# Predicted binding of a two-helix minibinder to a Toprim domain

The target was a Toprim domain-containing protein, a member of a fold family shared by topoisomerases and primases.

Target sequence: MTNQEVEEELIKLLKENNDKQVIVEGKRDKQALCSFGFKKILTLSKGIYETTEDLKEKEVLILTDFDSEGREIAKKFNSILQPLGYKVDKETRRKVDFMFNKLNIRKIEELRGVLNG

Starting binder sequence: MSFKERVRIFKRILIRMFHAFYDLKDAYRRRKGSGSSSSEIDEELDIMEAVLFANARILRRLESQ

The predicted pose of the binder on its target:
């Protein structure tokens, strides 16, 4: 697939899932996802405890960065949320991860460049 | 205080216990090194994890009412 084709698939995937409650690391990540129509965005800026407490829906998508720190955060959330009865959408995260790898980007905030292209 | 409020308070406490427990477990294992074979503390951490999972099961049942 060309980079343009990957970008188009990524945009479609994100827009198809923008009704989901999503956790991101920071404000810039939140701003990037707002451009894709996400409405239920929680950041980790207030703390991981408060973010977990603020979850209002059972399904959650974790879009922390795809570097080692962001992957560790996602793994930890999955370990905590599943026993508490949340459904973590690991499949959508995996598909986004694949497309980020193809585009050679790792940070969620870089999605601003995807739409601006 | 209503029963629903008591369940919400319990949930908030349990969320914090899960986070604190895994932070502690990870820090402990990094201090000992990843190659530790066994210890009494590893067994006690497994027991604590099982207790947390049992509390989560109770919470889920109470929330479905």
């Amino acid at each position: 697939m060309t980079n343009q084709e990957v970008e188009e698939e990524l945009i479609k995937l994100l827009k198809e899932n923008n009704d989901k409650q999503v956790i991101v690391e920071g404000k810039r990540d939140k701003q990037a996802l707002c451009s894709f129509g996400f409405k239920k965005i929680l950041t980790l800026s207030k703390g991981i405890y408060e973010t977990t407490e603020d979850l209002k829906e059972k399904e959650v998508l974790i879009l922390t960065d795809f570097d080692s720190e962001g992957r560790e955060i996602a793994k930890k959330f999955n370990s905590i949320l599943q026993p508490l009865g949340y459904k973590v959408d690991k499949e959508t995260r995996r598909k986004v991860d694949f497309m980020f790898n193809k585009l050679n980007i790792r940070k969620i905030e870089e999605l601003r460049g995807v739409l601006n292209g | 205080m209503s029963f629903k409020e008591r369940v919400r308070i319990f949930k908030r406490i349990l969320i914090r216990m899960f986070h604190a427990f895994y932070d502690l477990k990870d820090a402990y294992r990094r201090r000992k090194g990843s190659g530790s074979s066994s210890s009494e503390i590893d067994e006690e951490l497994d027991i604590m994890e099982a207790v947390l999972f049992a509390n989560a099961r109770i919470l889920r049942r109470l929330e479905s009412q």

All structures, contacts and binding effects described here were computed by a structure prediction model; none was measured in the laboratory.

## The site and the starting interface

The target's site combined a greasy surface (I48, Y49, F77, I80, P83, L84) with charged residues, chiefly E50, E53 and K76. Most binder contacts came from helix 1. Its F18 packed on I80, P83 and L84, while H19 lay against I48, Y49 and I80 and hydrogen-bonded to T52. R16 formed a salt bridge with E53, and D23 and D26 did so with K76. From helix 2, F53, A56 and R60 met the target around P83.

## Helix 1 against I48, I80 and L84

The first variant carried H19W, in the middle of helix 1. It was predicted to improve binding greatly, and W19 entered the parent sequence. H19 had touched the target's I48, Y49 and I80; W19 kept those contacts and the hydrogen bond to T52, and added K76 and F77. The larger aromatic surface probably suited this mostly greasy patch.

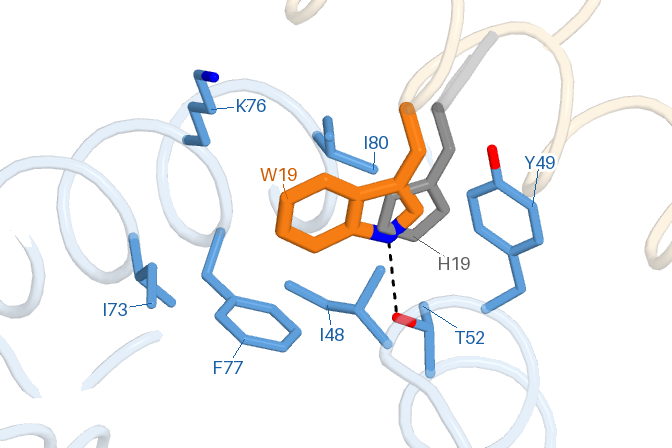
Close-up of H19W, with the old side chain in gray, the new one in orange and the target's I48, Y49, T52, I73, K76, F77 and I80 in blue. Here and below, any dashes link polar atoms that lie close in one sampled model; the text counts only contacts that most of the models share.

Next came F18M, one residue earlier on the helix. Binding was predicted to improve again, so M18 joined W19 in the parent sequence. Both side chains packed on the target's I80, P83 and L84. Flexible methionine may have fitted this greasy surface better than the rigid ring, although the contact list alone does not show why.

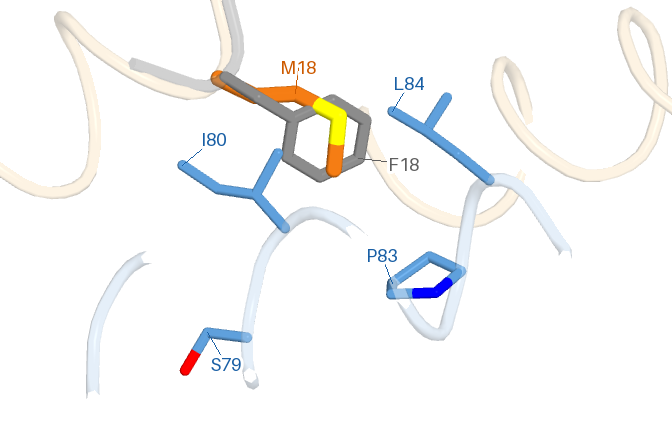
Close-up of F18M with the target's S79, I80, P83 and L84.

D23W was tested on the K76 side of helix 1. It was predicted to leave binding about unchanged, and D23 stayed. The aspartate had formed a salt bridge with the target's K76; W23 gave that up and packed on I48, Y49 and K76 instead. The likeliest reading is an even trade of charge pairing for aromatic packing.

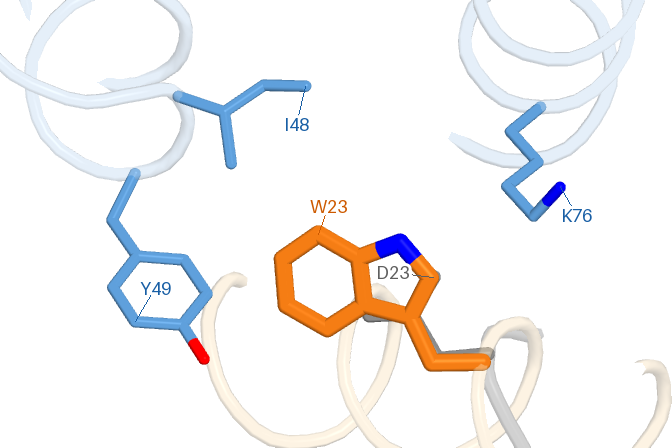
Close-up of D23W with the target's I48, Y49 and K76.

## Both helices around E53, P83 and K76

One variant combined R12H on helix 1 with F53L and R60E on helix 2. Together they were predicted to impair binding severely, and none was kept. R12 had packed on the target's E53 and formed a salt bridge with it, whereas H12 kept only a hydrogen bond. L53 still touched P83, and E60 still touched L84 and G85. The weaker charge pairing at E53 may have contributed, but the three effects cannot be separated.

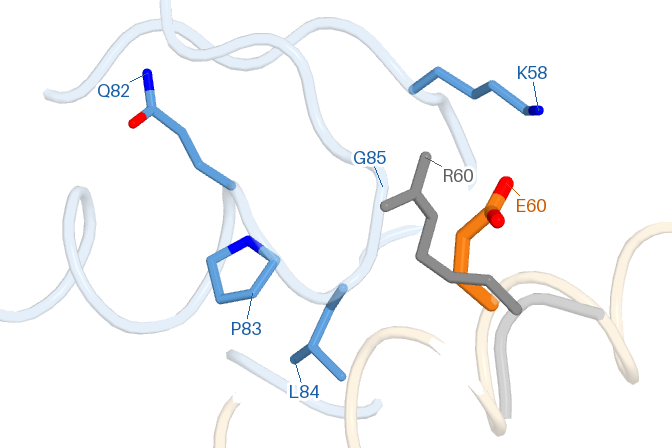
Close-up of R60E with the target's K58, Q82, P83, L84 and G85.

Y22L changed an aromatic residue facing the target's K76, S79 and I80. It was predicted to impair binding, and Y22 was retained. L22 still reached K76 and I80 but lost S79, and the neighboring salt bridge between the binder's D23 and K76 disappeared. Leucine has no aromatic ring, which probably made it a poorer partner for this mixed surface.

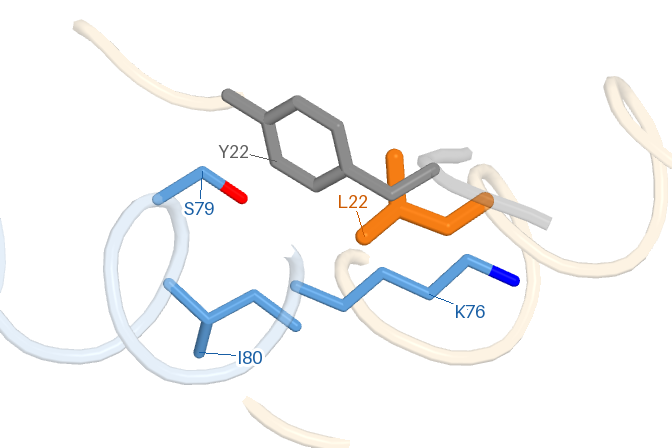
Close-up of Y22L with the target's K76, S79 and I80.

A56T placed a slightly larger, polar side chain on helix 2, opposite the target's P83 and L84. Predicted binding was impaired, so A56 remained. T56 preserved both packing contacts and even gained a hydrogen bond to the backbone of P83. The contacts therefore do not explain the loss; the added bulk may have been unwelcome where the helix sat close to the target.

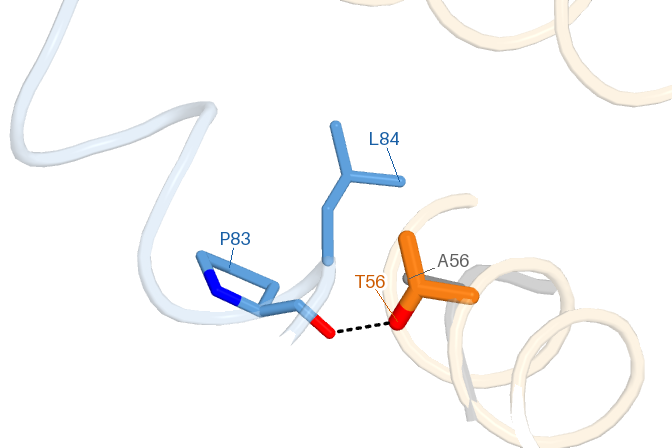
Close-up of A56T with the target's P83 and L84.

## The center of helix 1, from I48 to I80

W19D returned to the center of the interface. The substitution was predicted to impair binding severely, and the parent sequence kept W19. The tryptophan had packed on the target's I48, Y49, K76, F77 and I80 and hydrogen-bonded to T52. D19 retained only a salt bridge with K76, while the salt bridges from R16 to E53 and from D26 to K76 were lost. A small, charged side chain probably could not replace broad aromatic packing.

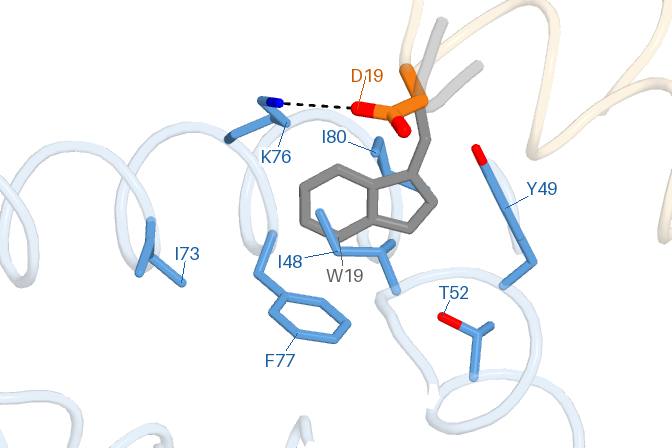
Close-up of W19D with the target's I48, Y49, T52, I73, K76, F77 and I80.

With Y22T, the tyrosine gave way to a short polar residue. Binding was predicted to be severely impaired, and Y22 stayed in place. T22 touched only K76, losing the target's S79 and I80, and D23 again lost its salt bridge with K76. Threonine was probably too small to cover the area tyrosine had filled.

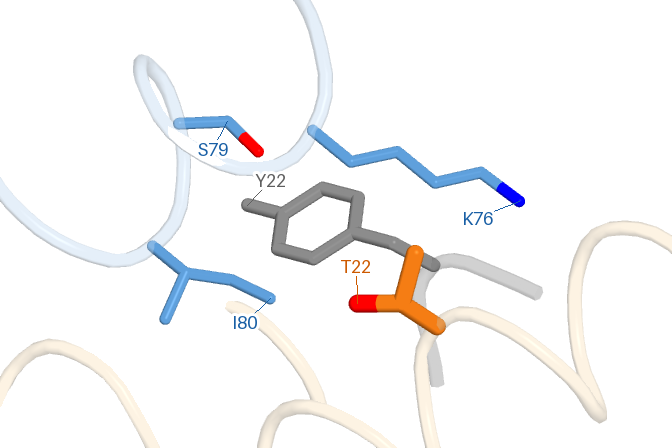
Close-up of Y22T with the target's K76, S79 and I80.

Y22R offered length and positive charge at the same position. It too was predicted to impair binding and was not carried forward. R22 hydrogen-bonded to the target's S79 but no longer packed on K76 or I80, and the D23 salt bridge with K76 was absent once more. A positive charge beside K76 was probably unfavorable.

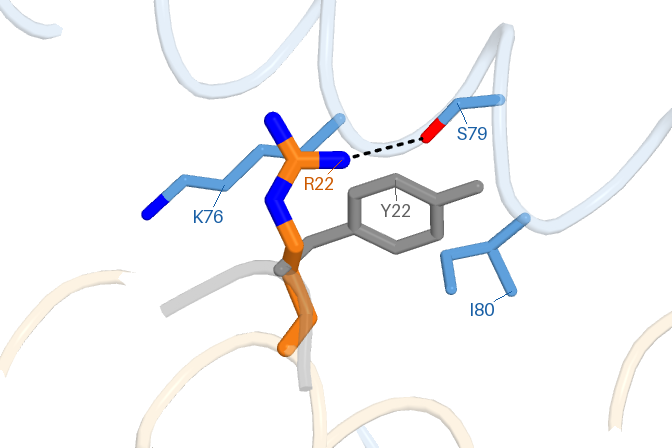
Close-up of Y22R with the target's K76, S79 and I80.

A further variant joined M18F, W19F and S64A. Binding was predicted to be impaired, and the parent sequence was unchanged. F18 kept the contacts of M18 with I80, P83 and L84. F19 still packed on I48, Y49, F77 and I80 but lost K76 and the hydrogen bond to T52, which a phenylalanine side chain cannot form. D26 also lost its salt bridge with K76. S64 had no steady target contact, nor did A64. The smaller ring at position 19 is a plausible cause, though the combination does not isolate it.

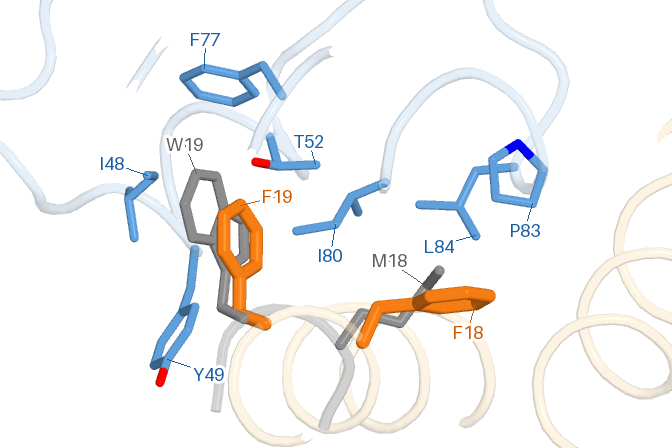
Close-up of W19F and M18F with the target's I48, Y49, T52, F77, I80, P83 and L84.

## Helix 2 at P83, with further changes on helix 1

A56I tested a larger, greasy side chain against the target's P83 and L84. It was predicted to impair binding severely, leaving A56 in the parent sequence. I56 touched the same two residues as alanine, so the contact list gives no direct explanation. As with threonine, excess size is a reasonable inference.

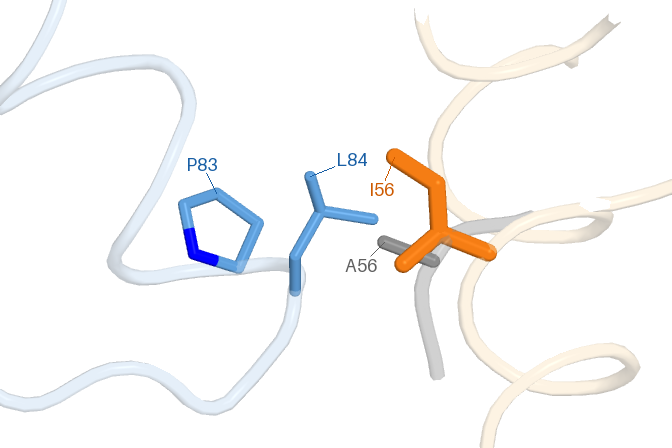
Close-up of A56I with the target's P83 and L84.

I9L, W19F and R61K were then made together. The variant was predicted to impair binding, and all three were dropped. Positions 9 and 61 had no steady target contact before or after. F19 again lost K76 and the hydrogen bond to T52, and D26 again lost its salt bridge with K76. The reduced contact at position 19 is the likeliest reason, but it was not tested alone.

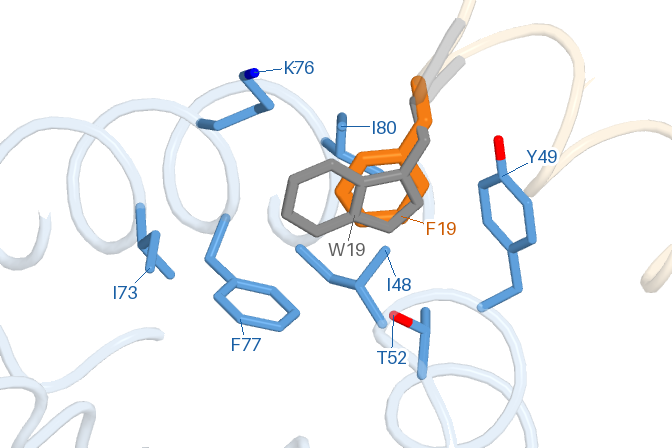
Close-up of W19F with the target's I48, Y49, T52, I73, K76, F77 and I80.

Another variant combined R12M on helix 1 with E43R and F53N on helix 2. It was predicted to improve binding, and M12, R43 and N53 all entered the parent sequence. M12 still packed on the target's E53 but lost the salt bridge that R12 had made. N53 kept the contact with P83, R43 had no steady target contact, and I15 gained one with Y49. These modest changes do not explain the gain or show which substitution produced it.

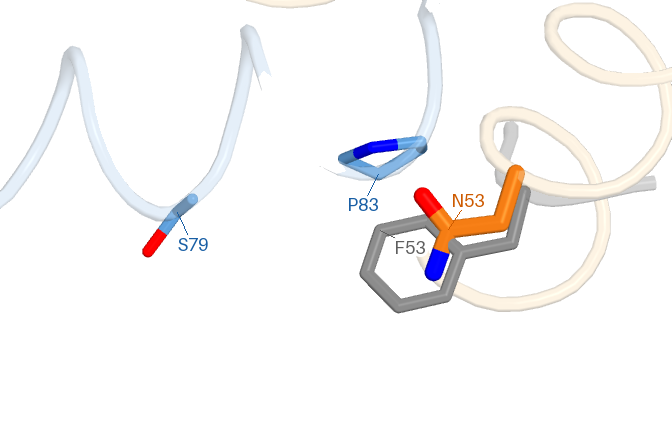
Close-up of F53N with the target's S79 and P83.

## Along helix 1, from E53 to E72

I15L, W19M and R60Q were introduced together. Binding was predicted to be severely impaired, and the parent sequence stood. Before the change, I15 had packed on the target's Y49, T52 and E53, W19 had held its broad central contacts, and R60 had packed on L84 and G85. The model could not place the altered binder reliably, so there are no new contacts to interpret. Losing tryptophan's aromatic surface may have mattered.

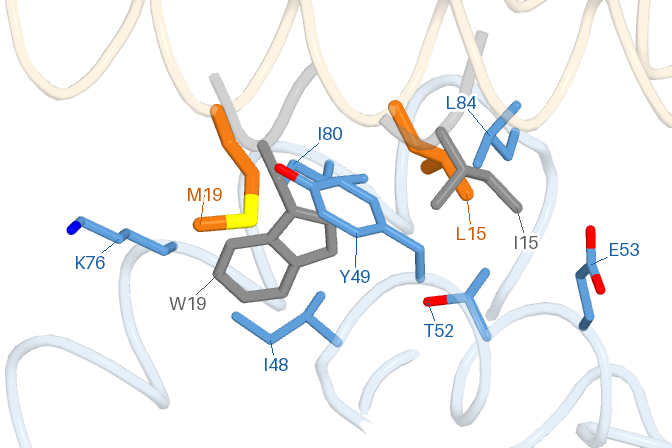
Close-up of W19M and I15L with the target's I48, Y49, T52, E53, K76, I80 and L84.

M12L, D26E and R60L formed the next combination. It was predicted to leave binding about unchanged, and none of the three was adopted. L12 still packed on the target's E53, and L60 on L84 and G85. E26 kept the salt bridge with K76 but also lay against E72, another negative charge. Elsewhere, I15 lost Y49 and A56 lost L84. The largely preserved contacts fit the flat result.

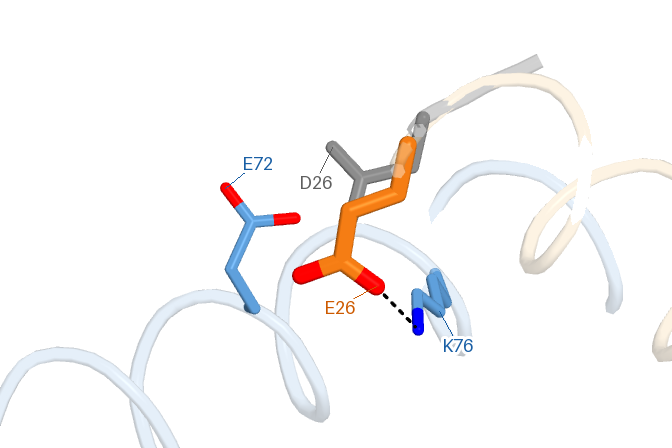
Close-up of D26E with the target's E72 and K76.

K11R altered the edge of the interface near the target's E53 and Y86. Predicted binding was again about the same, and K11 was kept. The lysine had made only marginal contact; R11 packed on E53 and hydrogen-bonded to its backbone and to Y86, while I15 lost Y49. Perhaps the added polar contacts were worth little at this edge.

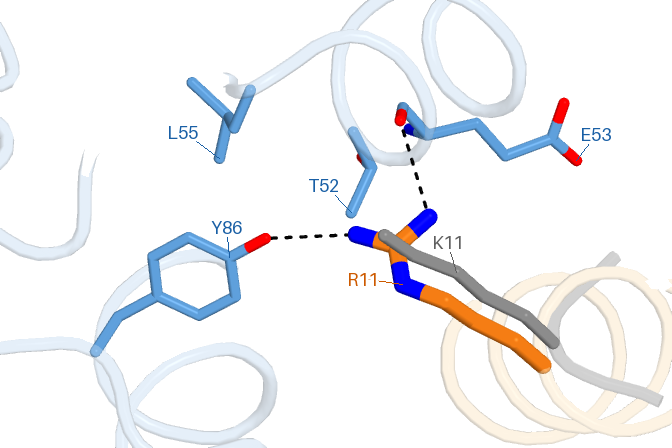
Close-up of K11R with the target's T52, E53, L55 and Y86.

## The resulting sequence

The best design combined H19W, F18M, R12M, E43R and F53N, and was predicted to bind far better than the starting sequence.

Final binder sequence: MSFKERVRIFKMILIRMMWAFYDLKDAYRRRKGSGSSSSEIDRELDIMEAVLNANARILRRLESQ

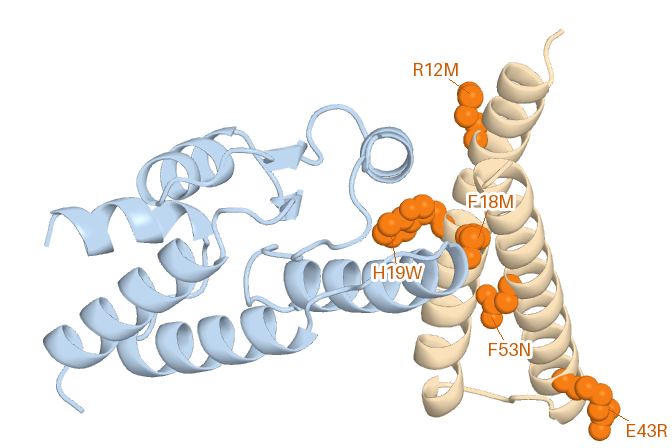
The whole final complex, with the target in pale blue, the binder in pale orange and the side chains that differ from the start as orange spheres.

## What this target wants from a binder

The predictions favor a broad aromatic residue at position 19, against I48, Y49, F77 and I80. Tryptophan did best; aspartate failed on its own, while phenylalanine and methionine appeared only in weaker combinations. Position 22 favors tyrosine over leucine, arginine or threonine. At position 18, methionine was preferred to phenylalanine for packing on I80, P83 and L84.

Helix 2 should stay small at position 56, where both larger residues were predicted to weaken binding. Acidic residues at 23 and 26 can pair with K76, although tryptophan at 23 was predicted to do equally well. Positive charge at 22, beside K76, is best avoided.

Advice elsewhere is less certain. M12 and N53 arrived together with R43, so their separate value is unknown. Glutamate and glutamine at 60 occurred only in much weaker combinations, whereas leucine there appeared in a neutral one. Extra polar contacts at position 11 brought no clear predicted benefit.